# Fitting a helical minibinder to an archaeal cyclophilin-like domain

How can a small helical protein cover exposed aromatic rings while accommodating the backbone groups and charged side chains beside them? This site on an archaeal cyclophilin TM1367-like domain-containing protein poses that problem, offering tryptophan, tyrosine, proline and arginine on its strands and loops. Computation supplies every structure here and every verdict on binding; nothing is measured.

Target sequence: MAGISRIPVRILLEGVGETAGELIRFWAPRTVEAVVKALPLEGKAALWPGEIYFPVSLRMGLEKAKAVVEAGTIAYWPQGSALCLFYAQTKPYSPVNPIGKITGSLEPLKKTGRGTIIKMEKTESSG

Starting binder, 65 residues: DLRLIQLTFQAVRKIVKAGEEVTEEAVSREFEKKGFKRSEYEKYVKRFFKVMPEHIPIFEEVFRQ

Predicted starting complex, target first:
């Protein structure tokens, strides 16, 4: 059950470290499917209080969007076409689609500077 | 108001795709083309430029694609 509905990912922060997460299909099925099909994704970090985000070449609309999200949320931001990684409870600039959770440490996210290359990729179950 | 936030980003995308500079005046003109009065959009446009100025180069890179 969990292996079909949840997709483990590695989040690499060039020059900073890495952490892990998982994408959760039931939270935003259309958005998660589009993200999963596009992995690996990468971009340059931008900062927002409580989160970092990186733009991606996806154009998705709102899907079960939230105005406030919890620490450890992975979300897609339709207005900025970006993936967002939250390390605190945050009200983003505009609503985001929650698509998953950070399962590893949040500390690398807090240390990430503007312009850091962020890469998200699928992981193998053995890896 | 989510609609006005969406329209602000739509204006920014249009300006970037046209190869023009993203300025408060340029975004305001896009709202006026859609029939909005200055009093209706001004605070959303000003907020964008107050909180997002360092993010504009990122949008210019991404939206141009």
């Amino acid at each position: 059950m969990a292996g079909i509905s949840r997709i483990p990912v590695r989040i690499l922060l060039e020059g900073v470290g890495e952490t892990a997460g998982e994408l959760i299909r039931f939270w935003a099925p259309r958005t998660v499917e589009a993200v999963v099909k596009a992995l690996p994704l990468e971009g340059k970090a931008a900062l927002w209080p409580g989160e970092i985000y990186f733009p991606v070449s996806l154009r998705m609309g709102l899907e079960k969007a939230k105005a406030v999200v919890e620490a450890g949320t992975i979300a897609y931001w339709p207005q900025g076409s970006a993936l967002c990684l939250f390390y605190a409870q945050t009200k983003p600039y505009s609503p985001v689609n929650p698509i998953g959770k950070i399962t590893g440490s949040l500390e690398p996210l807090k240390k990430t500077g503007r312009g850091t290359i962020i890469k998200m990729e699928k992981t193998e179950s053995s890896g | 108001d989510l609609r006005l936030i969406q329209l602000t980003f739509q204006a920014v995308r249009k300006i970037v795709k046209a190869g023009e500079e993203v300025t408060e005046e340029a975004v305001s003109r896009e709202f006026e083309k859609k029939g909005f009065k200055r009093s209706e959009y001004e605070k959303y446009v000003k907020r964008f430029f107050k909180v997002m100025p360092e993010h504009i180069p990122i949008f210019e890179e991404v939206f141009r694609q």

Each variant is built from, and compared with, the current lead, the best design so far.

## The edge around target P55

In the event of I58->V, affinity for the target will probably stay put. On binder helix 3, I58 rests against target A46 and P55. The shorter valine keeps only P55, apparently at little cost, and the starting design remains the current lead.

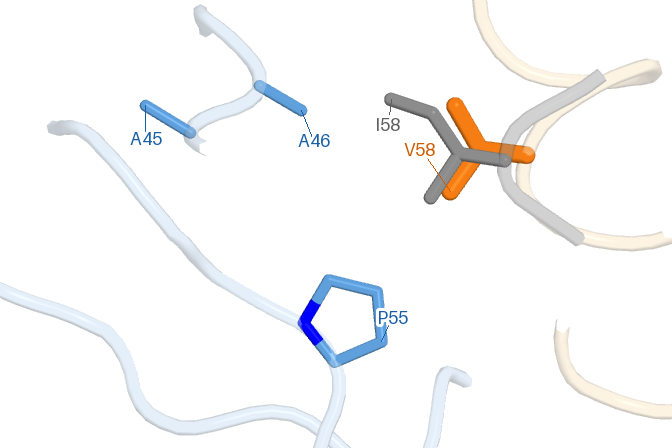
I58->V beside target A45, A46 and P55, with the old side chain gray, the new one orange and target residues blue. Dashes in these pictures mark polar contacts in a single prediction; the text goes by what most predictions agree on, which may be fewer bonds.

Together, V16->I and V62->G are predicted to render the binder more potent. Position 16, on helix 1, has no lasting target contact in either form. On helix 3, glycine gives up most of valine's contact with target P55, while binder F63 gains contact with target G80 and binder K17 approaches the like-charged target R59. Removing bulk may let the helix end settle differently. Both substitutions are kept.

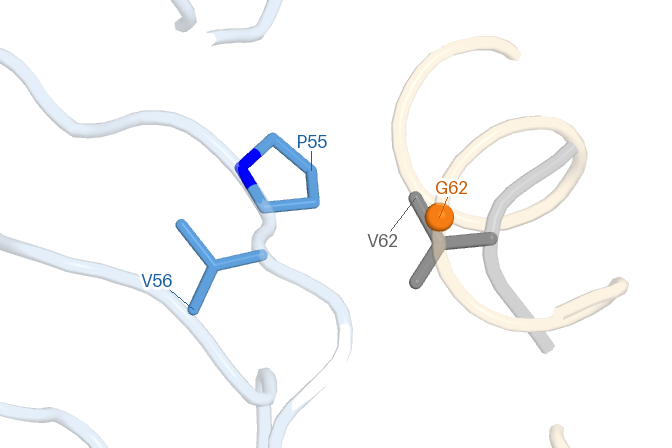
V62->G beside target P55 and V56.

Q6->R, V51->E and G62->A on the binder: predicted binding is flat against the current lead. Alanine restores packing against target P55, and binder R47 gains a hydrogen bond to the target Y93 backbone. However, position 6 on helix 1 nearly loses target Q79, and position 51 on helix 3 loses target W48. These effects may cancel, and none of the substitutions is retained.

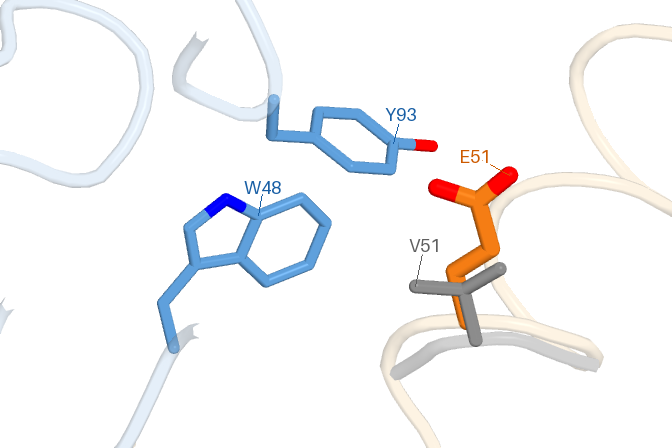
V51->E beside target W48 and Y93.

## The aromatic patch and the supporting scaffold

If M52->F, F59->V and G62->R are made, binding will probably be severely compromised. In the current lead, helix 3 sets M52 against target W48 and Y93, and F59 against target W77, while G62 grazes target P55. The variant cannot be placed reliably and is discarded. Redistributing so much bulk plausibly spoils the fit.

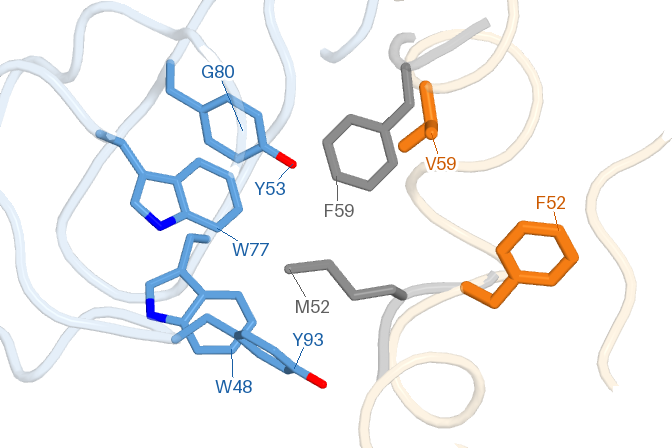
M52->F and F59->V, overlaid on the earlier design's pose, near target W48, W77 and Y93.

The computed outcome for M52->G with E54->Y, relative to the current lead, is a large loss. Glycine removes the methionine that meets the target's rings and tends to destabilize helices, while tyrosine replaces a helix 3 glutamate lying against target R114. Either could matter, but no dependable bound structure emerges, and both are dropped.

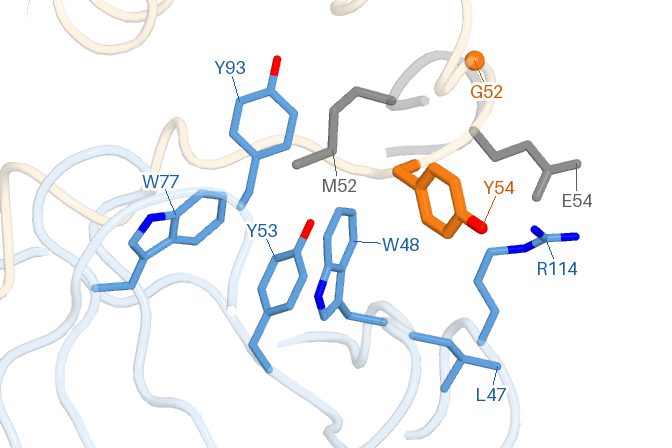
E54->Y and M52->G, overlaid on the earlier design's pose, near target W48, Y93 and R114.

Modeling suggests that, upon F36->V, the binder gains affinity. This loop position makes no persistent target contact before or after. Binder K17 no longer sits near target R59, which might ease repulsion, but the contacts offer no direct explanation. V36 joins the current lead.

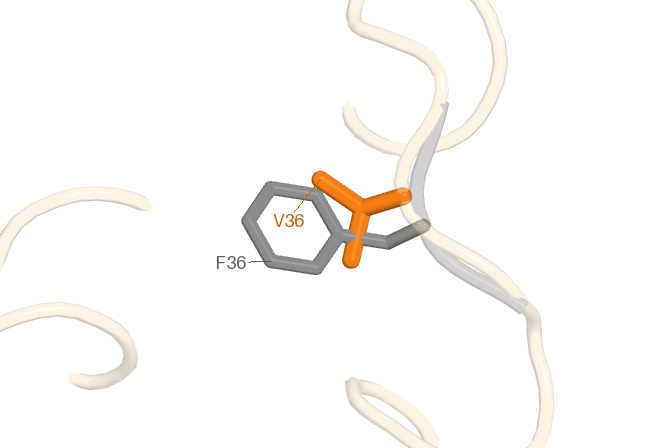
F36->V, with no target residue close enough to draw.

## The surface around target Q79 and G80

In the event of R13->Y and K46->R, affinity will probably fall sharply. On helix 1, R13 hydrogen-bonds to target S81 and the backbone of target P78 and Q79, despite the nearby positive charge of target R59. Tyrosine still touches that arginine but forms none of these bonds. Position 46 on helix 3 stays out of steady contact, so the lost bonds are the likelier cause. Neither substitution is kept.

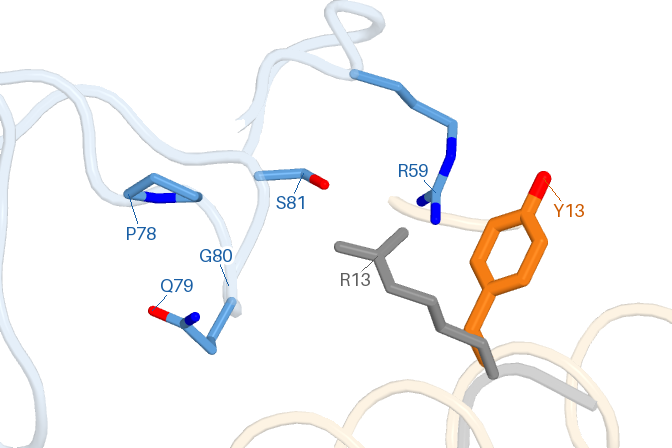
R13->Y among target R59, P78, Q79 and S81.

V51->E, P53->G and F59->L, all on helix 3, are expected to render the binder more potent. E51 keeps target Y93 but releases W48, and position 53 remains off the interface. L59 trades packing against target W77 for glancing contact with target Y53 and G80, while binder K17 returns near target R59. The contacts do not explain the gain, though removing a proline might relieve helical strain. All three are carried forward.

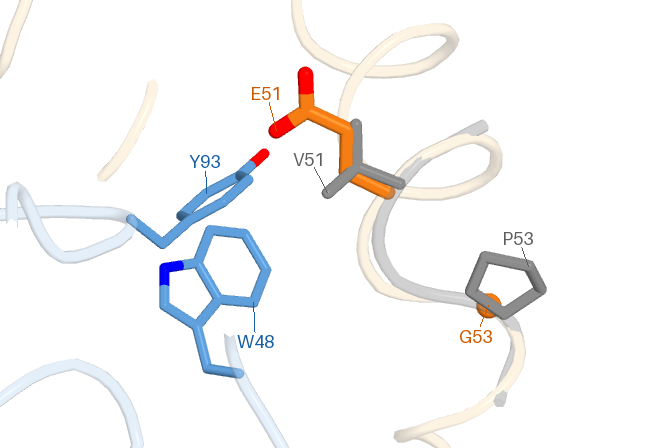
V51->E and P53->G, shown with target W48 and Y93.

## The flanks of the interface

I58->V on this updated binder: modeled binding is flat against the current lead. This time valine reaches both target A46 and P55, as isoleucine does. Binder E54 loses its salt bridge to target R114, suggesting that this pairing contributes little here. The current lead keeps I58.

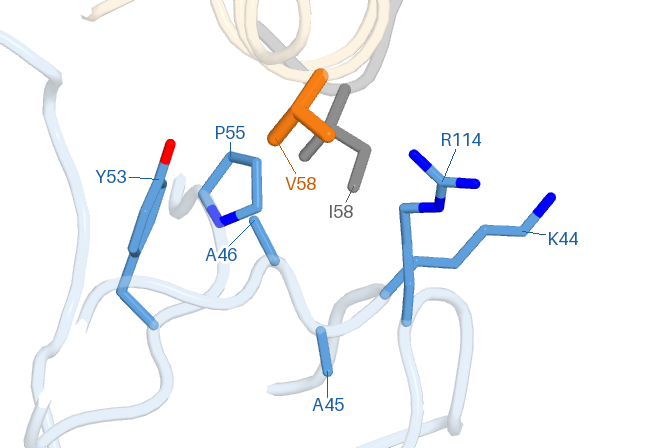
I58->V near target A46, P55 and R114.

If Q6->N is made, binding will probably be essentially untouched. The shorter amide hydrogen-bonds to target Q79 where glutamine leans against it. Binder R47 gains a bond to the target Y93 backbone, while binder I5 loses contact with that residue. The exchange appears even, and Q6 stays.

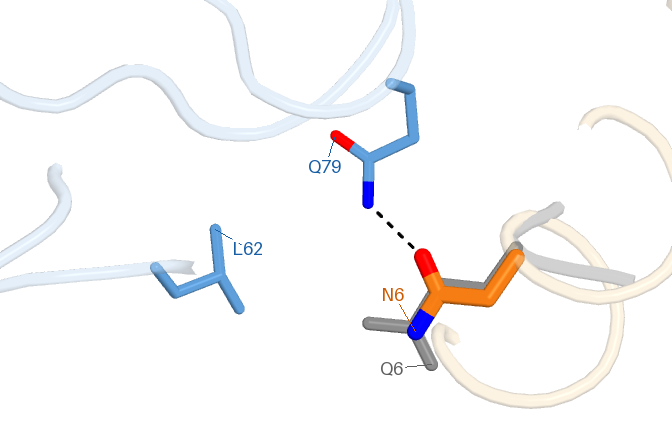
Q6->N beside target L62 and Q79.

## Target Y93 and the helices around it

For Q6->I, R47->V and F48->L, the predicted outcome against the current lead is a heavy loss. Beforehand, Q6 meets target Q79, while on helix 3 R47 lies against target Y93 and F48 brushes it. The variant has no trustworthy binding geometry and is rejected. Valine may be too short to cover the ring as arginine can, but its effect is not isolated.

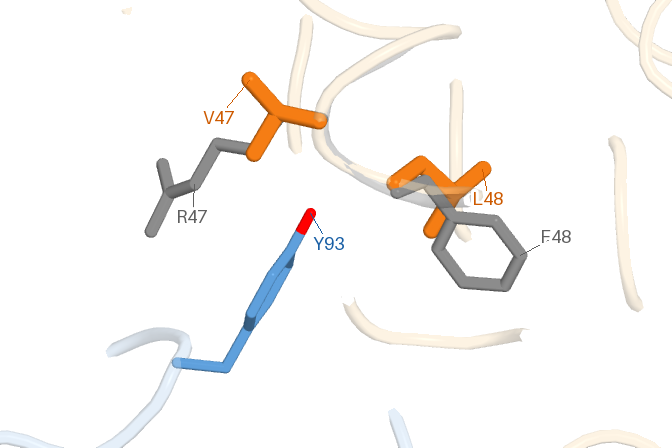
R47->V and F48->L, overlaid on the earlier design's pose, beside target Y93.

Modeling suggests that, upon I5->V, F9->Y and K17->M, the binder loses much of its affinity. On helix 1 of the current lead, I5 touches target Y93, F9 nestles among target W77, Q79 and Y93, and K17 lies near target R59. A shortened side chain or a buried hydroxyl could outweigh any relief of repulsion, although the variant's placement is too uncertain to tell. It is set aside.

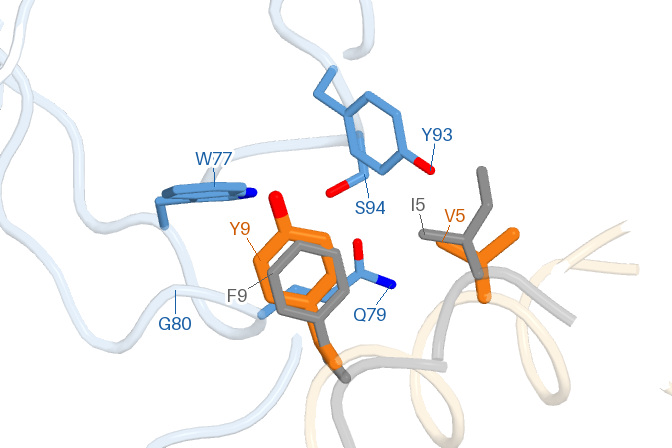
F9->Y and I5->V near target W77, Q79 and Y93.

In the event of I16->V, affinity will probably hold steady. Neither residue engages the target consistently, and I16 stays. This reversion hints that the earlier paired gain owes more to V62->G, although the surrounding sequence has since changed.

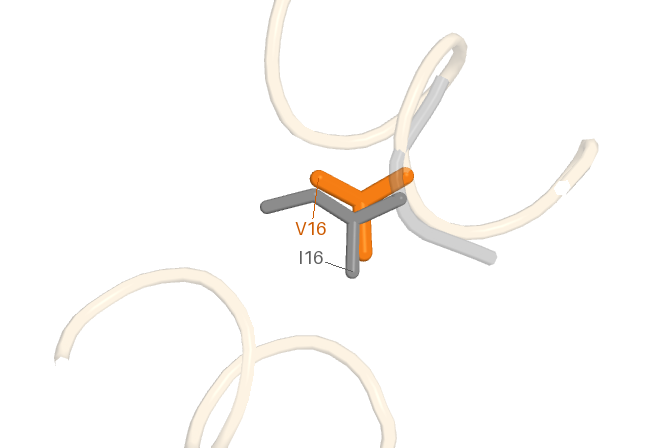
I16->V, with no target residue near enough to show.

## Helix 3 along the target strands

K50->R, I58->V and E60->A are computed to render the binder more potent. Positions 50 and 60 on helix 3 make no sustained target contact. V58 keeps target P55 but loses A46, and binder L59 now rests against target W77. Since I58->V alone is neutral in both earlier variants, the gain may come from the other substitutions or from the combination. All three are adopted.

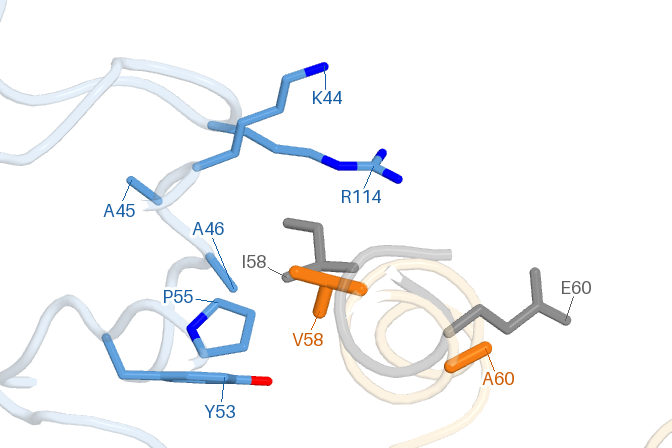
I58->V and E60->A, shown with target A46, Y53 and P55.

Q6->H, F48->M and E51->N on the binder: predicted binding is far down against the current lead. In that lead, Q6 skims target L62 and Q79, the F48 backbone hydrogen-bonds to target Y93, and E51 lies against the same tyrosine. Disturbing this tyrosine's surroundings is a plausible cause, but no reliable complex is obtained. The variant is dropped.

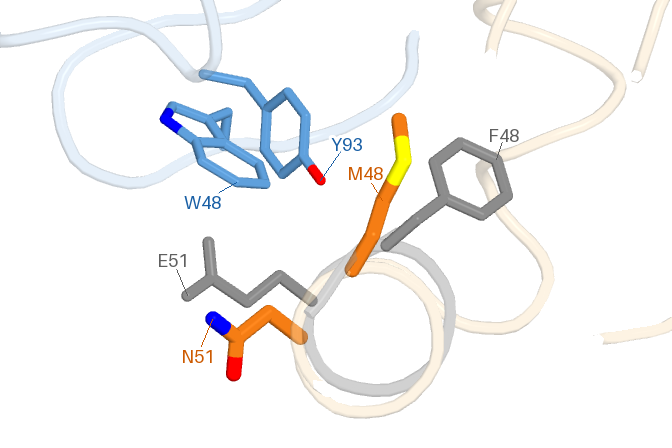
E51->N and F48->M, overlaid on the earlier design's pose, near target W48 and Y93.

If R47->V, H55->W and F63->N are made on helix 3, binding will probably be greatly weakened. H55 hydrogen-bonds to target Y53 and the target L47 backbone, an arrangement that bulky tryptophan is unlikely to reproduce. The other substitutions replace side chains resting on target Y93 and G80. With no convincing bound structure, the causes remain entangled, and the current lead stands.

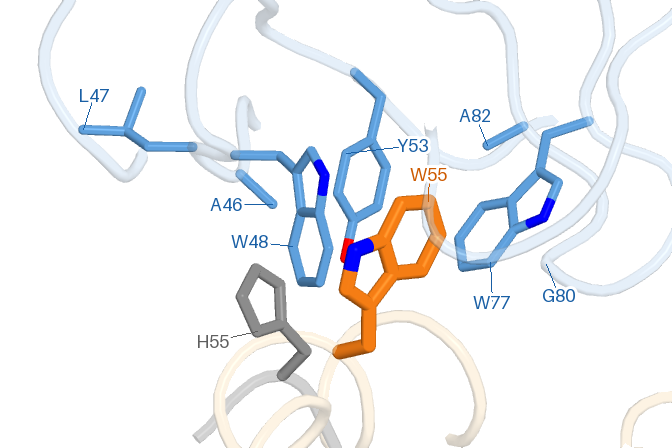
H55->W, overlaid on the earlier design's pose, among target L47, W48, Y53 and W77.

## The interface as a whole

The best design combines V16->I, F36->V, K50->R, V51->E, P53->G, I58->V, F59->L, E60->A and V62->G. It is predicted to bind far better than the start, through a confidently modeled interface.

Final binder: DLRLIQLTFQAVRKIIKAGEEVTEEAVSREFEKKGVKRSEYEKYVKRFFREMGEHIPVLAEGFRQ

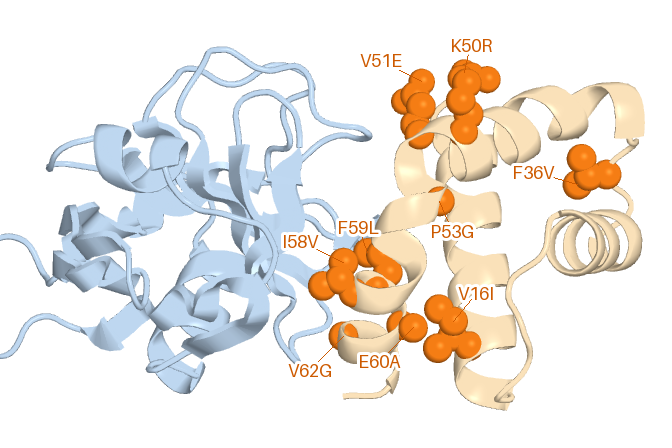
The final complex, with the target pale blue, the binder pale orange and side chains that differ from the start as orange spheres.

The predictions favor a binder that covers target W48, W77 and Y93 with nonpolar surface: phenylalanine at 9, flexible methionine at 52, aliphatic residues at 5 and 59, and the long arginine side chain at 47. They also favor hydrogen bonds to the target backbone from binder R13 and H55. At the edge, binder position 58 accepts valine or isoleucine, position 6 accepts either amide, and position 62 needs no side chain. Away from the target, valine is preferred to phenylalanine at 36.

The predictions disfavor designs that put large aromatics at binder positions 13 or 55, replace M52 with glycine or phenylalanine, or remodel several residues around target Y93 at once. These cautions all come from grouped substitutions, so they apply more firmly to the combinations than to any single residue.